Q: What chemical problem does this site on the bacterial regulatory protein RecX pose for a nanobody?

A: Its largely helical surface mixes aromatic and aliphatic side chains with amides and charges. A binder has to cover the greasy parts while leaving the polar groups a partner or access to water. Every structure and every effect on binding described here comes from computation, not from experiment.

Q: What are the starting sequences?

A: The target is: MTEEEPSYAQALQKAFRALAARDRSEREIRTRLKTGKFDDATVDSVVKRLYELGYLDDVAVARRWVRNLAVERLMSDRRIGVRLSDRGLDREVIRASLEEVRREISEAAAVRKILRREIGRTPLPAGTKERQKMVRRLMGLGFPPEAVFDNIREIGNEEEDIP

The starting nanobody is: QVKLQQSGGGLVQPGGSLRLSCAASESVFRIAQMGWYRQAPGNQRELVATILLIPIILYADSVKGRFTISRDNAKNTVYLQMNNLEPGDTAVYYCNLIFLARPGRFSDYWGQGTQVTVSS

Predicted structure:
């Protein structure tokens, strides 16, 4: 029997079940194995082997998660960062993935899409309750003030400024 | 897209033997696991035997020494030889395949299930 301590084979099987269910970070796999009562040496050996085989890839997982959250869900960098950190991705991986996706869709563009979905081209004049409410909402979603105010100011003027 | 076709199974007396087969409809690139699970009425599906990374094999304690899992890579087929069957082995047996679809992403597939009944 190759090693194969029953605990190593059992840990590997548990890891494969978890990976088959959905994308997972290295930390998520480590947490599952530790909850399963596998010792650190076993967990380290399984994780190392999974990386060698390309079965774990935090960078690839981060790129997929960030793209979905930024493009499909129109989330701010702040909210995406918290979400990915909670999923066990390290800070540098998160930063690099966000930098990449923001070359495709900026936070300002995301705010513009949110506004088009929710209020179309309806202007929000300074001093109105409607503007104050929308500003608080977008700021509460974590968007930077510049992206929020530039879009609020420009609503109604886009694509129709010059006939 | 990948389909698993199971064959074998049936009714057998205690002490008897059966051989289950599971063939994948097409070759898959990076197989992480091929194996067998079973589910008796009122119970959760449980692992019986699986081939992880060759040569690593995992058996449930209840079947060690009686069941043998094997694989024919040329035919994309996994087998379960079940010897000295007991009434407690009565269950629906499911073939399972886990493979790497993309970097860091897996897919899994299950066969349709085949009944194994052990009765005197």
């Amino acid at each position: 029997m190759t090693e194969e301590e029953p605990s190593y084979a059992q840990a590997l099987q548990k890891a494969f079940r978890a990976l088959a269910a959905r994308d997972r970070s290295e930390r998520e796999i480590r947490t599952r194995l530790k909850t399963g009562k596998f010792d650190d040496a076993t967990v380290d050996s399984v994780v190392k082997r999974l990386y060698e085989l390309g079965y774990l890839d935090d960078v690839a997982v981060a790129r997929r998660w960030v793209r979905n959250l930024a493009v499909e869900r129109l989330m701010s960098d702040r909210r995406i960062g918290v979400r990915l950190s909670d999923r066990g991705l390290d800070r540098e991986v998160i930063r690099a993935s966000l930098e990449e996706v923001r070359r495709e869709i900026s936070e300002a563009a995301a705010v513009r899409k949110i506004l088009r979905r929710e209020i179309g081209r309806t202007p929000l004049p300074a001093g109105t309750k409607e503007r104050q409410k929308m500003v608080r909402r977008l700021m509460g979603l974590g968007f930077p003030p510049e992206a929020v105010f530039d879009n609020i100011r420009e609503i109604g003027n886009e694509e129709e400024d010059i006939p | 897209q990948v389909k698993l076709q199971q064959s074998g199974g049936g009714l057998v007396q205690p002490g008897g033997s059966l051989r289950l087969s599971c063939a994948a409809s097409e070759s898959v690139f990076r197989i992480a696991q091929m194996g067998w699970y079973r589910q008796a009425p009122g119970n959760q599906r449980e692992l019986v035997a699986t081939i992880l990374l060759i040569p690593i094999i995992l058996y449930a304690d209840s079947v060690k020494g009686r069941f043998t899992i094997s694989r024919d890579n040329a035919k994309n087929t996994v087998y379960l030889q079940m010897n000295n069957l007991e009434p407690g082995d009565t269950a629906v047996y499911y073939c399972n395949l886990i493979f790497l679809a993309r970097p860091g992403r897996f897919s899994d597939y299950w066969g349709q299930g085949t009944q194994v009944t052990v009765s005197s």

Numbering is sequential along each chain and follows no antibody scheme.

Q: The first round makes F29L, in CDR1. What happens?

A: It scores above the starting design and is kept. Neither Phe29 nor its smaller replacement stays in touch with RecX, so the contacts do not explain the gain.

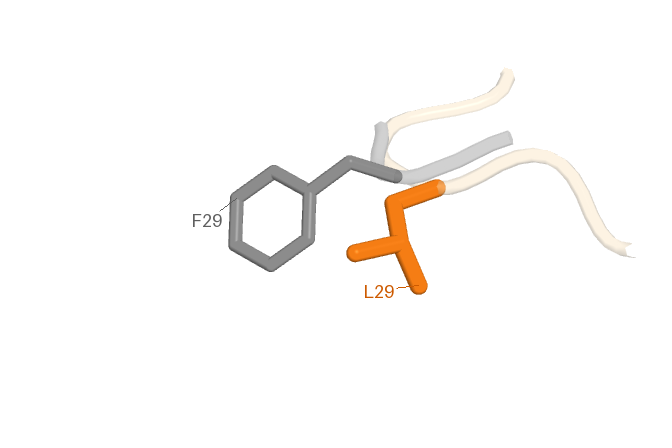
F29L, with no target residue near enough to draw; close-ups show old side chains in gray, new ones in orange and target residues in blue. Each close-up shows one of several predicted models, with close polar atoms joined by dashes; only those that persist from model to model count as bonds in the text.

Q: What about L52R in CDR2 with I98V in CDR3?

A: The pair scores far below the best design so far and is dropped. The binder's Leu52 lies against target Ala9, Leu12, Gln13 and Phe16, and its Ile98 against Phe16, Arg17 and Ala20. The variant cannot be placed reliably, so its contacts are unknown. A charge in that greasy patch could be costly, but so could shortening Ile98.

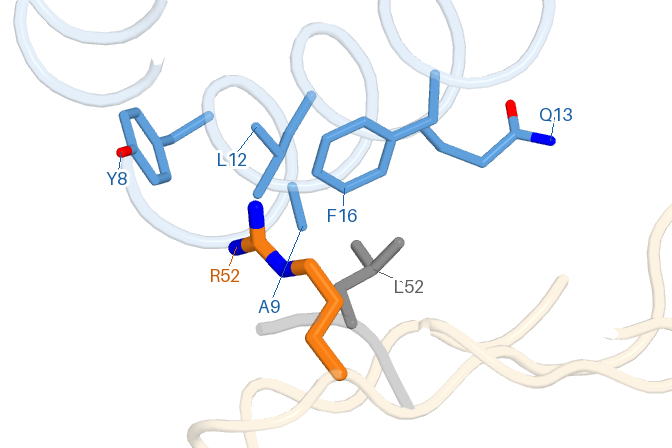
L52R laid onto the earlier design's pose, with target Tyr8, Ala9, Leu12, Gln13 and Phe16.

Q: And I54D in CDR2 with S107R in CDR3?

A: This scores above the best design so far, and both substitutions are carried forward. Neither position has a lasting target contact before or after. Elsewhere, binder Arg30, Ile31 and Gly104 gain backbone hydrogen bonds with target Tyr55 or Arg64, while some contact with Leu12, Asp57 and Arg64 is lost. The effect may be indirect, and neither substitution can be credited alone.

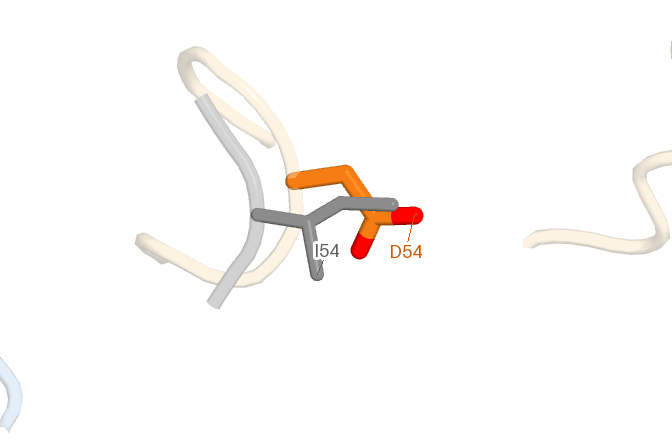
I54D, with no target residue close enough to appear.

Q: How do L53V in CDR2 and F106L in CDR3 fare?

A: Together they score above the best design so far and are retained. Valine at binder position 53 keeps target Phe16 and Leu53 but gives up Leu12 and Tyr55. Where Phe106 touches target Leu19 and Tyr55, leucine also reaches Phe16 and Ala20, and its backbone hydrogen-bonds to that of Leu19. Binder Asp54 now forms a salt bridge with target Arg49, although the CDR1 hydrogen bonds to Tyr55 disappear. The smaller side chains may jointly let the loops settle better.

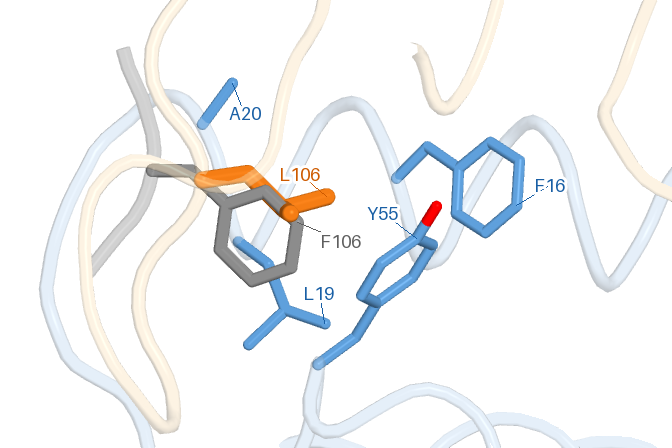
F106L beside target Phe16, Leu19, Ala20 and Tyr55.

Q: What comes of Q33E in CDR1 with L58N in CDR2?

A: They score far below the best design so far and are discarded. Binder Gln33 rests on target Phe16, whereas glutamate hydrogen-bonds to Gln13 and pairs with Arg17. Binder Leu58 covers target Ala9, Gln10 and Gln13, but asparagine only grazes Ala9 and Gln13. Binder Ile98 also loses Phe16. The new polar bonds apparently fail to repay the lost nonpolar contact.

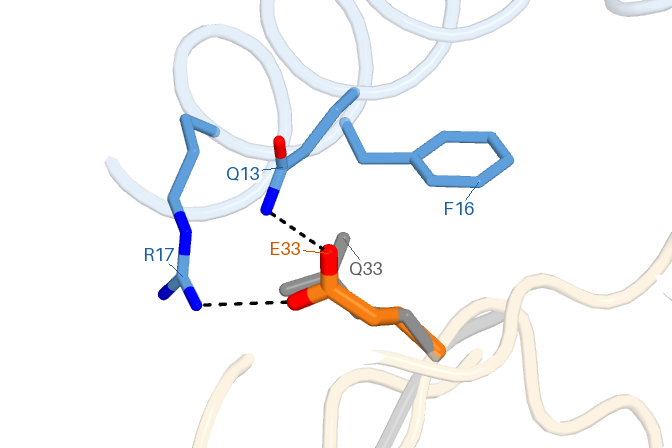
Q33E with target Gln13, Phe16 and Arg17.

Q: What does I98Y do in CDR3?

A: It scores far below the best design so far, so isoleucine stays. Tyrosine still meets target Phe16 and Arg17 but loses Ala20. Binder Asp108 also loses its salt bridge to Arg17, and binder Leu47 and Leu58 come away from Gln13. The ring is probably too bulky here and disturbs the neighboring contacts.

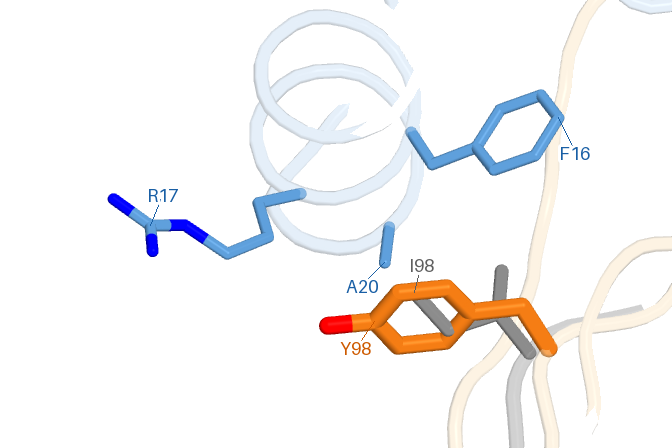
I98Y among target Phe16, Arg17 and Ala20.

Q: And L58F in CDR2 combined with I98M in CDR3?

A: The combination scores below the best design so far and is set aside. Phenylalanine keeps leucine's contacts with target Ala9 and Gln10 but not Gln13. Methionine retains all of Ile98's partners, though binder Asp108 slips off target Ala20. This round alone cannot divide the cost between them.

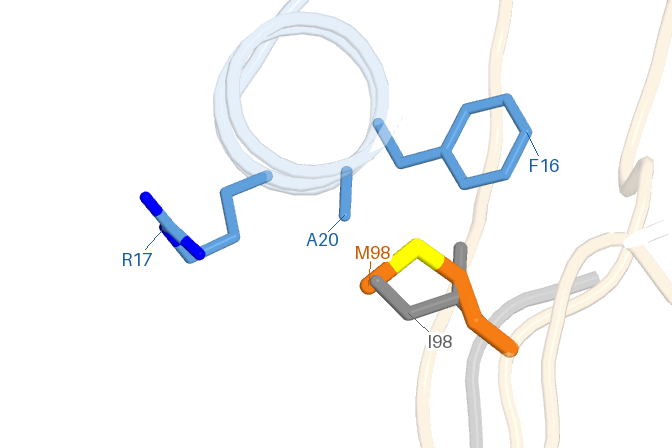
I98M with target Phe16, Arg17 and Ala20.

Q: What follows from L100P and L106W, both in CDR3?

A: The variant scores far below the best design so far and is not kept. Proline touches target Tyr55 just as Leu100 does. Tryptophan keeps Phe16, Leu19 and Tyr55, but lacks Leu106's contact with Ala20 and its backbone hydrogen bond to Leu19. Either the large ring or proline's constraint on the backbone could be distorting the loop.

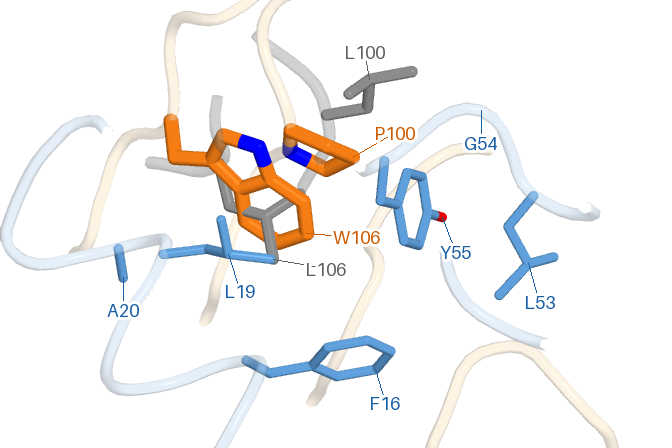
L106W and L100P with target Phe16, Leu19, Ala20, Leu53, Gly54 and Tyr55.

Q: What about I98M by itself?

A: It scores level with the best design so far, which stays unchanged. Methionine again matches isoleucine against target Phe16, Arg17 and Ala20, and only binder Asp108's contact with Ala20 goes. A flexible nonpolar chain seems to fit where tyrosine does not. This also points to L58F as the likely liability in the earlier pair.

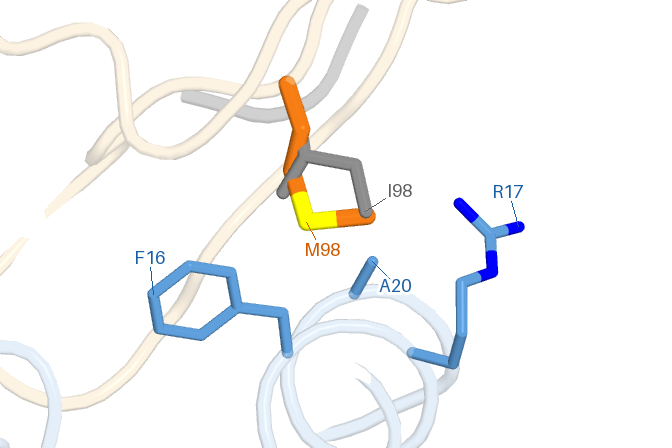
I98M on its own, next to target Phe16, Arg17 and Ala20.

Q: How about Q33R in CDR1 with I57L in CDR2?

A: That pair scores far below the best design so far and is rejected. The nanobody docks differently, with position 33 leaving target Phe16 as its arginine pairs with Asp23 and leans on Tyr55. Binder position 57 has no persistent contact either way. The new salt bridge belongs to another arrangement, so it is not an addition to the old interface.

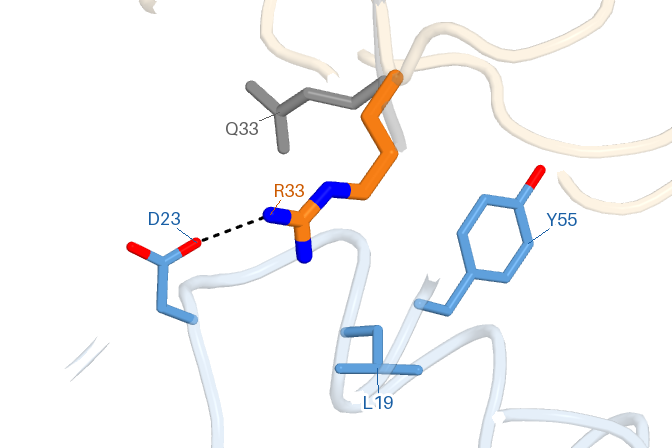
Q33R with the old binder laid onto the new pose, near target Leu19, Asp23 and Tyr55.

Q: What is the result of I57Q in CDR2 with L106N in CDR3?

A: It scores far below the best design so far, and neither is adopted. Binder position 57 remains out of contact. Asparagine hydrogen-bonds to the backbone of target Leu19 but gives up Leu106's snug fit against Phe16, Leu19, Ala20 and Tyr55. Binder Pro103 also loses its backbone hydrogen bond to target Arg64. An amide plausibly suits this greasy hollow poorly, though I57Q may contribute.

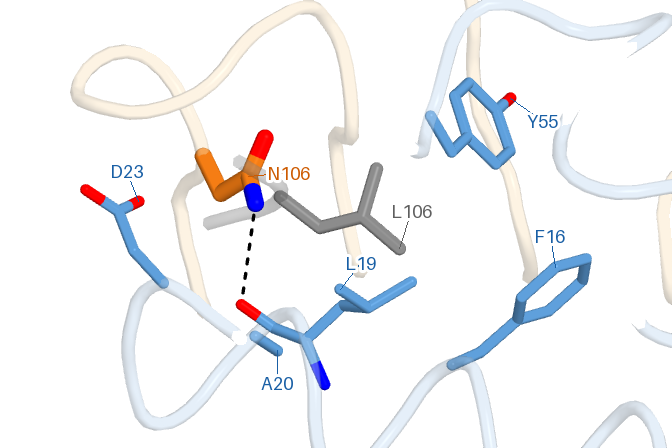
L106N with target Phe16, Leu19, Ala20, Asp23 and Tyr55.

Q: And D108A, in CDR3?

A: The variant scores about even with the best design so far, and aspartate remains. Asp108 forms a salt bridge with target Arg17 and touches Ala20, while alanine merely brushes Ala20. The binder's framework Tyr37 picks up a hydrogen bond to Arg17, which may compensate. The salt bridge looks dispensable for predicted binding.

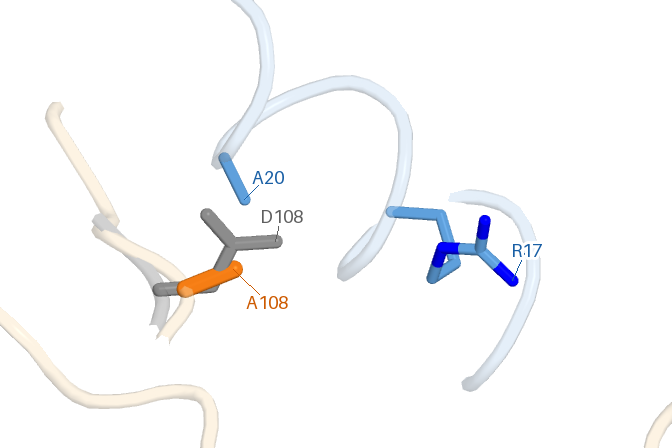
D108A beside target Arg17 and Ala20.

Q: How does L58Y do in CDR2?

A: It scores below the best design so far, so leucine stays. Tyrosine keeps target Gln10 and Gln13 but loses Ala9, while binder Leu47 parts from Gln13 and Ile98 from Ala20. Like phenylalanine, it covers only part of leucine's footprint, suggesting that a flat ring fits this stretch of helix less well.

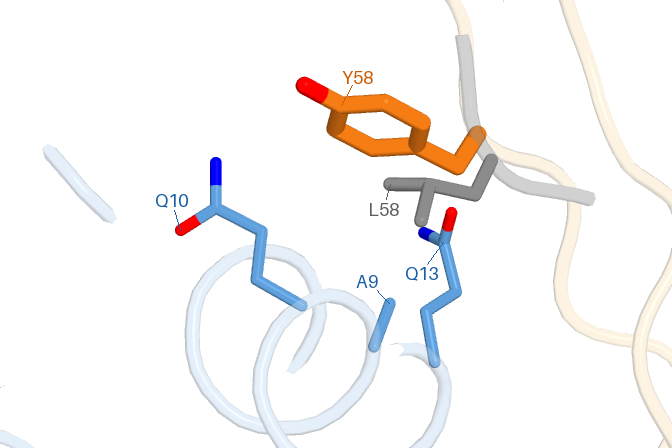
L58Y against target Ala9, Gln10 and Gln13.

Q: What about L58M in CDR2 with R105V in CDR3?

A: These score below the best design so far and are left behind. Methionine preserves Leu58's partners. Binder Arg105 hydrogen-bonds to the backbone of target Leu19 and Ala20, lies along Arg22 and forms a salt bridge with Asp23. Valine only skims Asp23, Tyr55 and Arg64. Losing that polar network is the likelier cause, although neither substitution is tested alone.

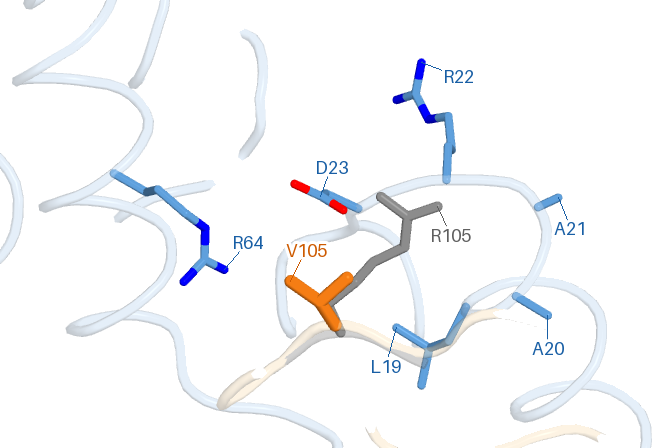
R105V with target Leu19, Ala20, Ala21, Arg22, Asp23 and Arg64.

Q: What happens with Q33F in CDR1 and Y59K in CDR2?

A: The pair scores below the best design so far and is not taken up. Phenylalanine meets target Gln13 instead of Gln33's partner, Phe16, and binder Leu47 loses Gln13, perhaps displaced by the ring. Binder position 59 makes no regular contact as tyrosine or lysine, but an indirect effect remains possible.

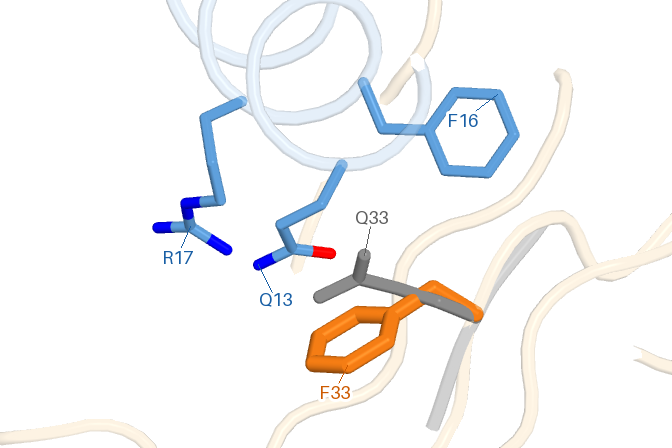
Q33F near target Gln13, Phe16 and Arg17.

Q: And I56K in CDR2 with L100I in CDR3?

A: They score below the best design so far, which stands. Lysine touches target Tyr8 as Ile56 does, and isoleucine at binder position 100 keeps Tyr55 while adding Gly54. The contacts offer no clear reason for the drop.

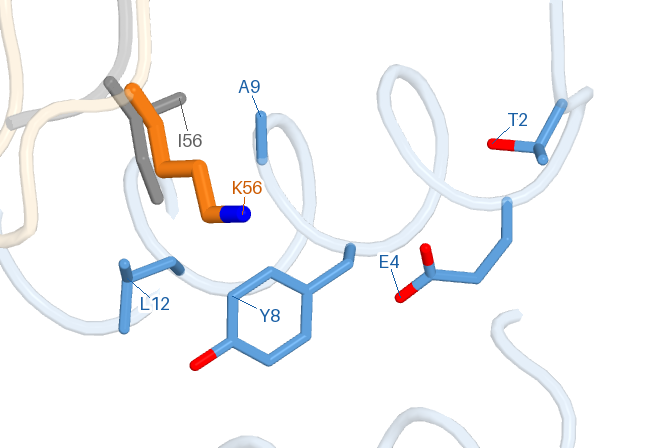
I56K with target Thr2, Glu4, Tyr8, Ala9 and Leu12.

Q: Which design comes out best overall?

A: The one from the fourth round, carrying F29L, L53V, I54D, F106L and S107R. It scores far above the start, and its interface is modelled with confidence.

Its sequence is: QVKLQQSGGGLVQPGGSLRLSCAASESVLRIAQMGWYRQAPGNQRELVATILVDPIILYADSVKGRFTISRDNAKNTVYLQMNNLEPGDTAVYYCNLIFLARPGRLRDYWGQGTQVTVSS

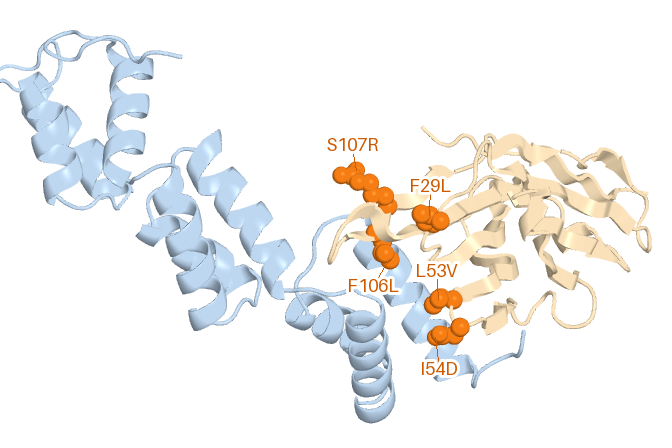
The whole final complex, with the target pale blue, the binder pale orange and side chains that differ from the start as orange spheres.

Q: So what does this target want from a binder?

A: The predictions favor moderately sized nonpolar side chains around target Phe16 and Tyr55 and along the helix near Ala9. On the binder, that means Leu52, Val53, Leu58, Leu100 and Leu106, with isoleucine or methionine at 98. Gln33 also rests on Phe16, and every variant replacing it loses that contact and scores lower, though always alongside another substitution.

Around that core, the favored design pairs binder Arg105 with target Asp23 and the nearby backbone, and binder Asp54 with target Arg49. CDR3 adds backbone hydrogen bonds to target Leu19, Gly54 and Arg64. The charge at binder position 108 appears optional, while position 29 shows that a residue away from the interface can still matter.

The clearest things to avoid are tyrosine at binder position 98 and aromatic rings at 58. Evidence from paired substitutions also argues against arginine at 52, asparagine at 58 or 106, and tryptophan at 106. Above all, the predictions favor keeping the close nonpolar fit over trading it for a new salt bridge.